User: The site on this target, the small CPxCG-related zinc finger protein from Halobacteria, mixes nonpolar side chains and exposed backbone with acidic and basic groups. How can a minibinder cover such a surface while compensating the polar groups for the water they lose?

Target sequence: MSCPDCGGDLVSFPVPDDLQQLLPGNEPGAGVCRSCLALHPETEPPAAVPDLSDLDGAIPDADGAAVPLVLLVGLLDSLAMHREEITALLERVEREGVDPLLVLDRLDASYGEAAHVDLGRRRRQLEQLL

Starting binder: NSPYSREELLRRSREAARNGDDEELYAYFQLLKERFPGYPRGYAQAEEYYQTSLELFRDFVEQKVNYLEAQ

Predicted structure:
Amino acid sequence: MSCPDCGGDLVSFPVPDDLQQLLPGNEPGAGVCRSCLALHPETEPPAAVPDLSDLDGAIPDADGAAVPLVLLVGLLDSLAMHREEITALLERVEREGVDPLLVLDRLDASYGEAAHVDLGRRRRQLEQLL
Amino acid sequence: NSPYSREELLRRSREAARNGDDEELYAYFQLLKERFPGYPRGYAQAEEYYQTSLELFRDFVEQKVNYLEAQ
């Protein structure tokens, strides 16, 4: 499947029930673009989470941290509108022992202008709201 | 009746956000809140943004407009 935003390859993954409530459509899965990190709903996701750390070395190996982190990054295009959901995802990542702001800095360095949103600007706004 | 069509309100709101016409934008924000009170909500947070961060306020309105145009 290709990303409707940039034409890159989507990586599909299932979203745990407790995180589905944080997504705009409560979807059971999502696709993250390898090229721009944009997030797209998936109604028929695979049964297992693929290795999301393949997107970038900054993404943790453990699904318990990787999934909420990737969802957080995807929702950054609507941070002002989804503040509560993004805050909940950030807290979940922190609970797993991962520093989400540090990961965002590393993703910004790796993706730069290719990312679906200015990750540096959104990282700054997120820090301001915390 | 609303003073603007749906399309015109969305266009005016986006333009005001992009131009930084914040008093005008706040007037459009109130019309958006009245006419489209549903998901995504967040209007109370946006009221706070207007007092604390005009950058986030403008972002909220543009993101709300983007959502509404996609419907």

Model: We can compare variants step by step, each against the parent, meaning the best design so far. All structures and binding effects here are computed, not measured. The starting binder meets the target mainly through its third and fourth helices.

User: What does Y49A+F60Y+Q63S do?

Model: Predicted binding is greatly reduced. In the parent, Y49 on helix 3 and F60 and Q63 on helix 4 gather around target A80 and M81, with Y49 and Q63 hydrogen bonding to backbone there. The variant has no reliable placement. Shorter side chains may fail to reach that backbone, but the swaps cannot be judged separately.

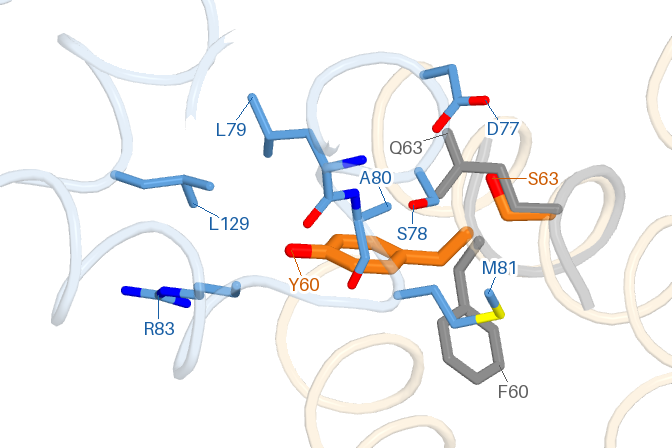
Q63S and F60Y are overlaid on the parent's pose near target A80 and M81, with old side chains gray, new ones orange and target residues blue. The close-ups each come from a single predicted structure, whose polar contacts are dashed; only those that persist from model to model count as bonds in the text.

User: And E55H+L56V+Q63F, all on helix 4?

Model: It comes out far behind in the prediction, with no dependable pose. The swaps remove the acid that pairs with target R121 and R124, shorten the leucine against Q125 and L129, and replace a backbone-binding amide with a nonpolar ring. Any of these could contribute.

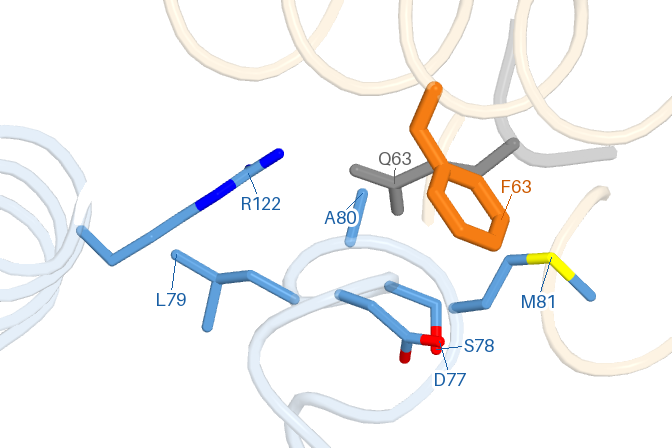
Q63F is shown with target S78, A80, M81 and R122.

User: What about D59L alone?

Model: It is predicted to weaken binding. Binder D59, on helix 4, forms a salt bridge with target R121 and a hydrogen bond to Q125. A leucine side chain can do neither, which probably explains the loss, although the variant's placement is uncertain.

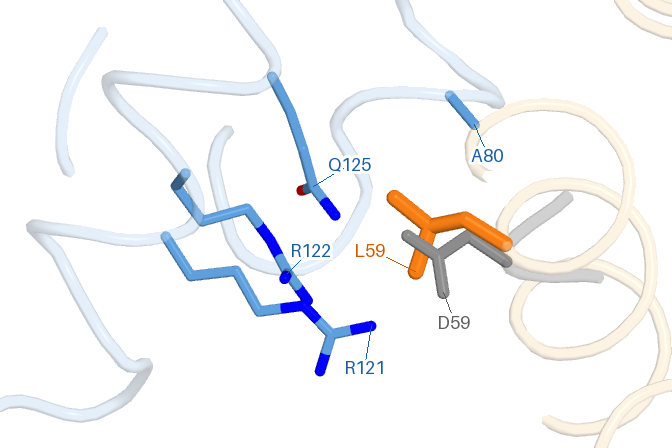
D59L is shown beside target R121, R122 and Q125.

User: How does E55I+D59L+Y67L fare?

Model: The modelled interface deteriorates sharply, and no clear pose emerges. The acids facing target R121 become hydrocarbons, while helix 4 also loses the ring resting on target M81. The larger drop suggests a cost beyond D59L alone.

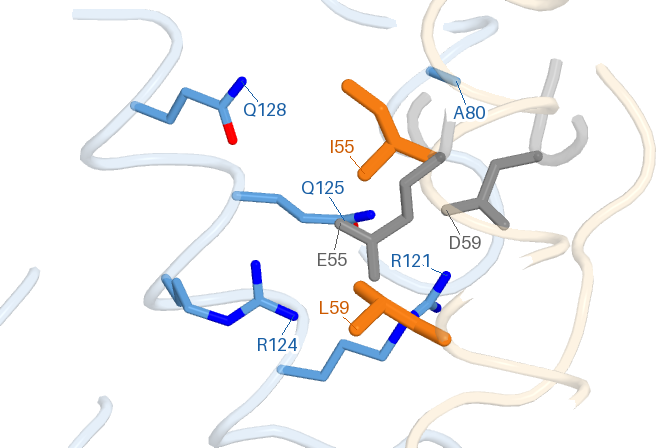
E55I and D59L are overlaid on the parent's pose near target R121, R124 and Q125.

User: What happens with P40D?

Model: Predicted binding is improved, so this becomes the parent. Proline, at the start of helix 3, lies against target M81, whereas aspartate makes no lasting contact. Elsewhere, binder Q63 gains a hydrogen bond to target L79's backbone and binder K64 meets M81, while E55 stops packing against target R121. The benefit may be indirect, through a shift in how the binder sits.

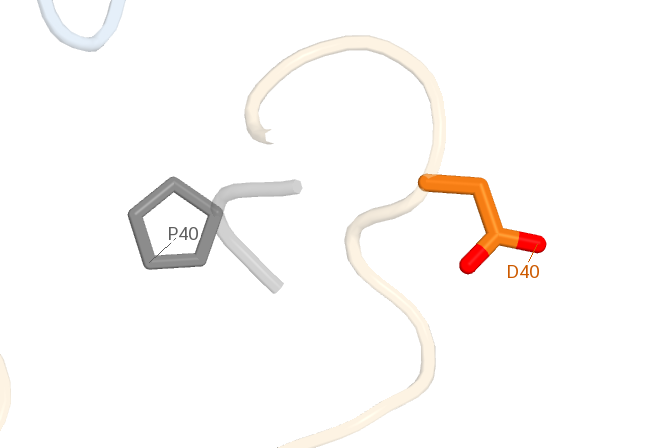
P40D is shown with the old binder overlaid on the new pose and no target residue near enough to draw.

User: And F60I?

Model: This is predicted to weaken binding severely. The binder's phenylalanine covers target A80 and M81, and the isoleucine variant cannot be placed reliably. A smaller, branched side chain probably cannot reproduce the ring's broad contact.

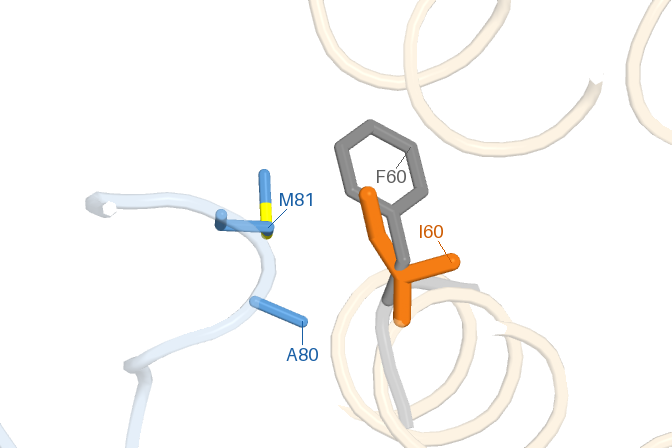
F60I is shown with target A80 and M81.

User: What does L56D give?

Model: Predicted binding is sharply reduced, leaving the pose unresolved. Binder L56 nestles against target Q125 and L129. Aspartate would bring a charge beside a nonpolar side chain, where shedding water is likely to be costly.

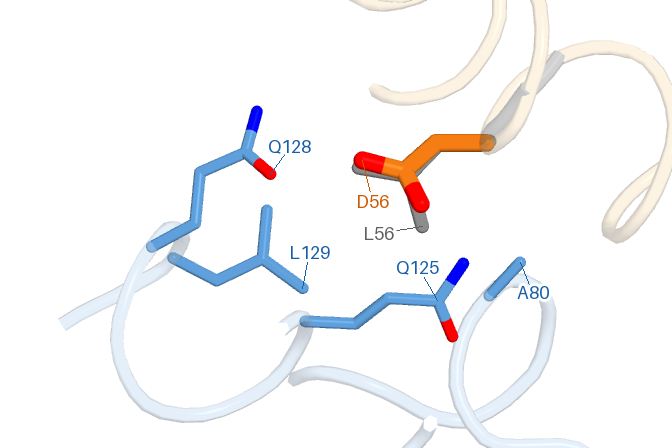
L56D is overlaid on the parent's pose near target Q125 and L129.

User: How about Y39L+R41K+L54K?

Model: This step comes out behind in the prediction. Binder positions 39, in a loop, and 54, on helix 4, have no persistent contact in either parent or variant. On helix 3, K41 keeps arginine's salt bridge to target E84 but loses its packing, and binder Q63 loses its bond to target L79's backbone. No single swap can be blamed.

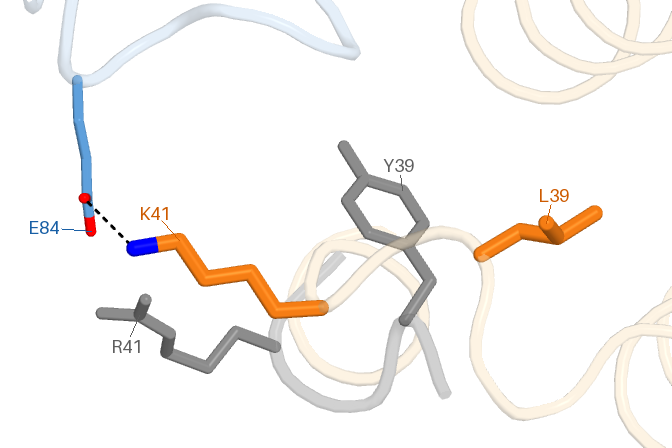
R41K and Y39L appear with target E84, the old binder overlaid on the new pose.

User: What about G42K?

Model: It is predicted to strengthen binding and is carried forward. Glycine on helix 3 makes no regular contact, while lysine forms a salt bridge with target E85 and a hydrogen bond to M81's backbone. Its reach and positive charge seem to suit this acidic edge, even though binder Q63 stops packing against M81.

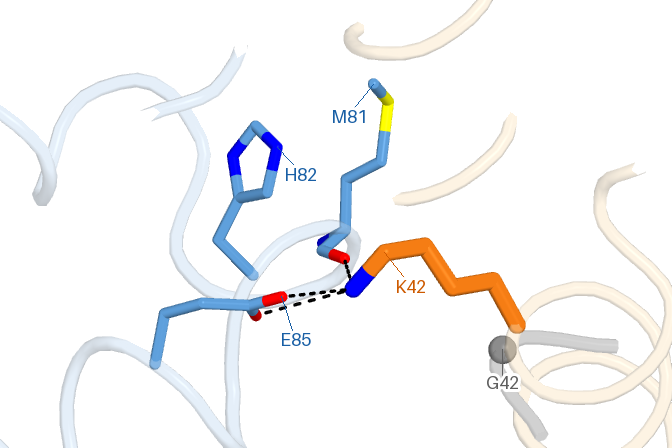
G42K is shown with target M81, H82 and E85.

User: And D21T+D40P+Q63E?

Model: The modelled interface improves, making this the parent. Neither loop position 21 nor position 40, now proline again, holds a target contact before or after. Binder E63 keeps hydrogen bonds to the backbone of target A80 and M81, loses that to L79, and adds a salt bridge with R122. Binder E55 also gains contacts with target R124 and Q125. Q63E is the likeliest contributor, though this step does not isolate it.

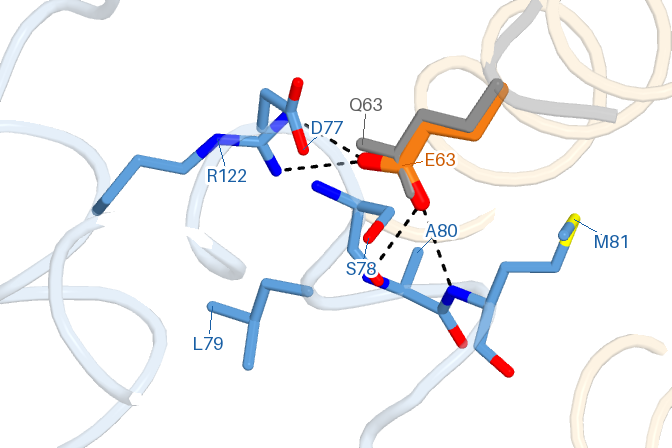
Q63E is shown with target L79, A80, M81 and R122.

User: What does E55Q do?

Model: It falls far behind in the prediction. Binder E55 pairs with target R121 and R124 and hydrogen bonds to Q125, whereas glutamine only grazes R121. Binder D59 also loses its bridge to target R122. Since the side chain hardly changes size, charge is probably what matters.

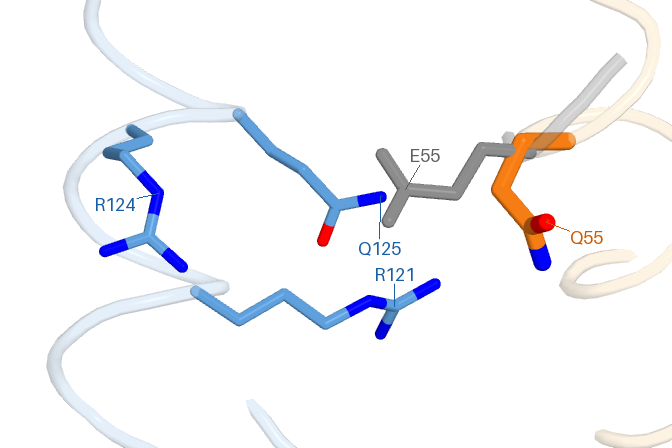
E55Q is shown beside target R121, R124 and Q125.

User: How does S53N+F60I+E63N compare?

Model: Predicted binding is greatly reduced, with no trustworthy pose. The binder's loop residue S53 only brushes target Q128. F60I is already costly alone, and asparagine at 63 lacks the charge that pairs with target R122, but their shares here are unknown.

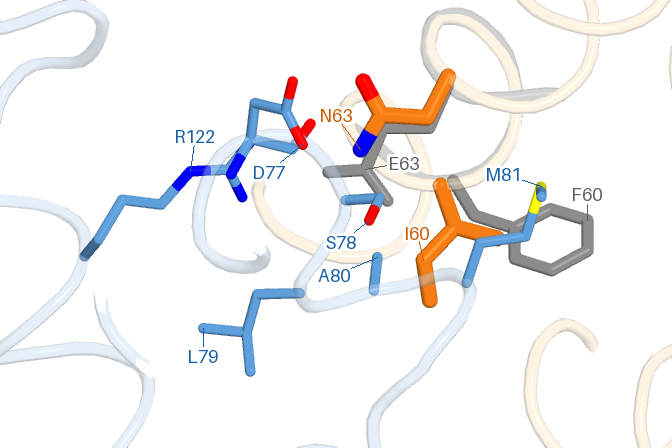
E63N and F60I are overlaid on the parent's pose near target A80, M81 and R122.

User: And L56Y?

Model: The modelled interface deteriorates. Tyrosine reaches target L79 and A80 and hydrogen bonds to Q125's backbone, but gives up leucine's contact with L129. Neighbouring binder E55 also loses its hydrogen bond to Q125. Leucine's fit appears to be worth more than the larger ring's new contacts.

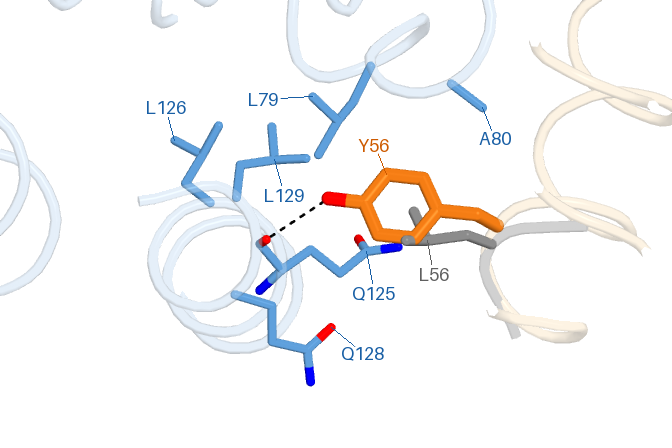
L56Y is shown among target L79, A80, Q125 and L129.

User: What happens with E63Q?

Model: Predicted binding is reduced. Glutamine still hydrogen bonds to the target backbone from L79 to M81, but the R122 salt bridge disappears. Binder E55 and D59 also lose bridges to target R124 and R122, respectively. This reversal isolates position 63 and supports a benefit from its negative charge.

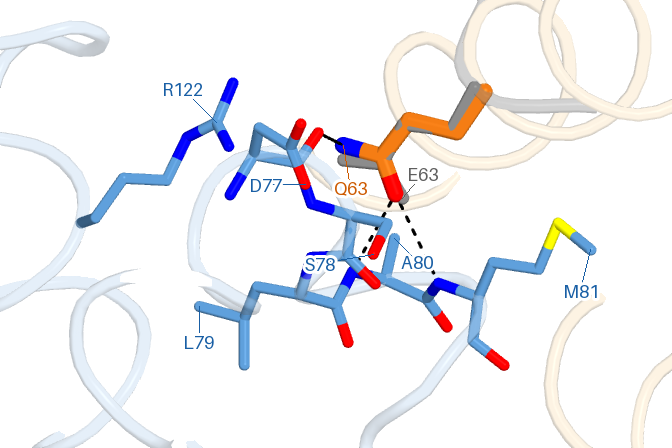
E63Q is shown with target L79, A80, M81 and R122.

User: What about R41I+D59L+E63N?

Model: The combination is predicted to weaken binding greatly, and its placement is uncertain. Binder R41 only skims target E84 in this parent, while D59 and E63 both pair with target R122. Removing those acids is the more plausible cause.

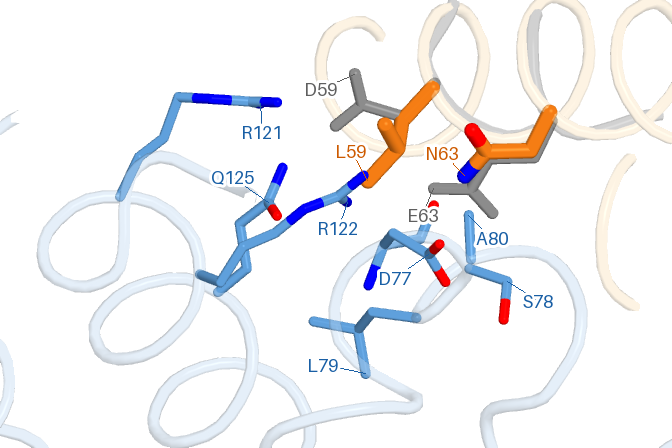
E63N and D59L are overlaid on the parent's pose near target R121, R122 and Q125.

User: And F60W?

Model: It comes out far behind in the prediction. Tryptophan still lies against target A80 and M81, so the local contacts do not explain the drop. Elsewhere, binder Q45 loses packing with target R83, and binder E55 its bridge to R124 and packing with Q125. The bulkier ring may shift the binder.

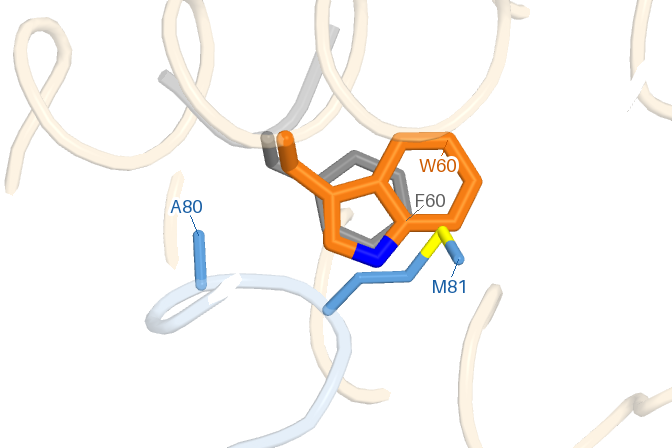
F60W is shown with target A80 and M81.

User: What does K42Q+L56P+E63R do?

Model: The modelled interface deteriorates severely, with no settled pose. Glutamine removes the charge facing target E85, proline may distort helix 4 where it meets target L129, and arginine puts a positive charge near target R122. These effects cannot be separated here.

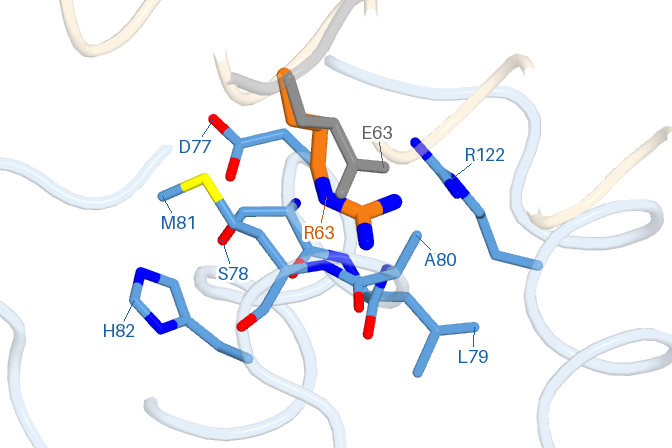
E63R is overlaid on the parent's pose near target D77, M81 and R122.

User: How about D59Y?

Model: Predicted binding is strongly reduced. In this parent, D59 bridges target R121 and R122 and hydrogen bonds to Q125. The variant cannot be positioned with confidence, but tyrosine, like leucine earlier, removes the charge, and its bulk may add crowding.

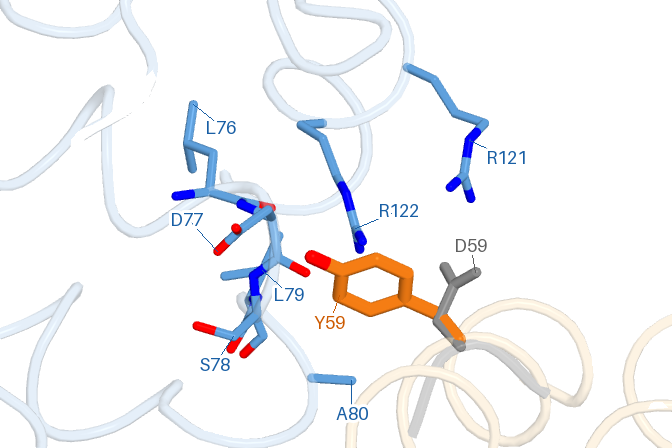
D59Y is overlaid on the parent's pose near target A80, R121 and R122.

User: And R41N+K42M+S53H?

Model: It comes out behind in the prediction. Binder position 41 loses a faint contact with target E84, and position 53 still only grazes Q128. Methionine at 42 rests on target M81 but gives up lysine's bridge to E85 and hydrogen bonds to H82 and M81's backbone. That trade may explain the loss, though it is not isolated.

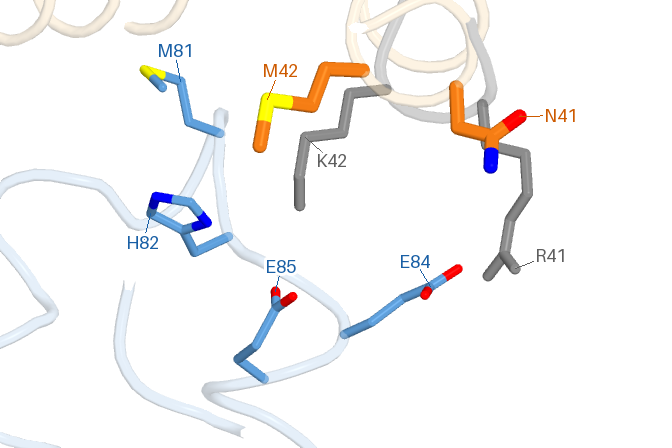
K42M and R41N are shown with target M81, H82, E84 and E85.

User: Which design ranks best overall?

Model: The one carrying D21T+G42K+Q63E relative to the start, with position 40 back at proline. Its predicted binding is greatly improved over the starting binder's, and its interface is modelled with confidence.

Its sequence: NSPYSREELLRRSREAARNGTDEELYAYFQLLKERFPGYPRKYAQAEEYYQTSLELFRDFVEEKVNYLEAQ

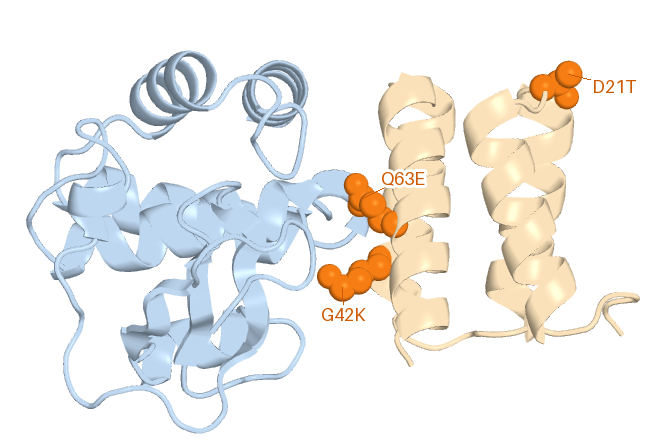
The whole complex shows the target in pale blue and the binder in pale orange, with the side chains from D21T+G42K+Q63E as orange spheres.

User: So what does this target want from a binder?

Model: The predictions favor an acidic stripe along helix 4, with binder E55, D59 and E63 facing target R121, R122 and R124, and E63 also hydrogen bonding to the backbone of A80 and M81. Beside it, they favor closely fitting nonpolar side chains: leucine at 56 against target Q125 and L129, and phenylalanine at 60 over A80 and M81. On helix 3, lysine at 42 suits target E85 and the nearby backbone. Binder Q45, Y49, K64 and Y67 complete the interface, though none is swapped alone.

They disfavor neutralizing the acids, even with amides of similar size, placing aspartate or tyrosine at 56, and replacing the ring at 60 with either smaller isoleucine or larger tryptophan.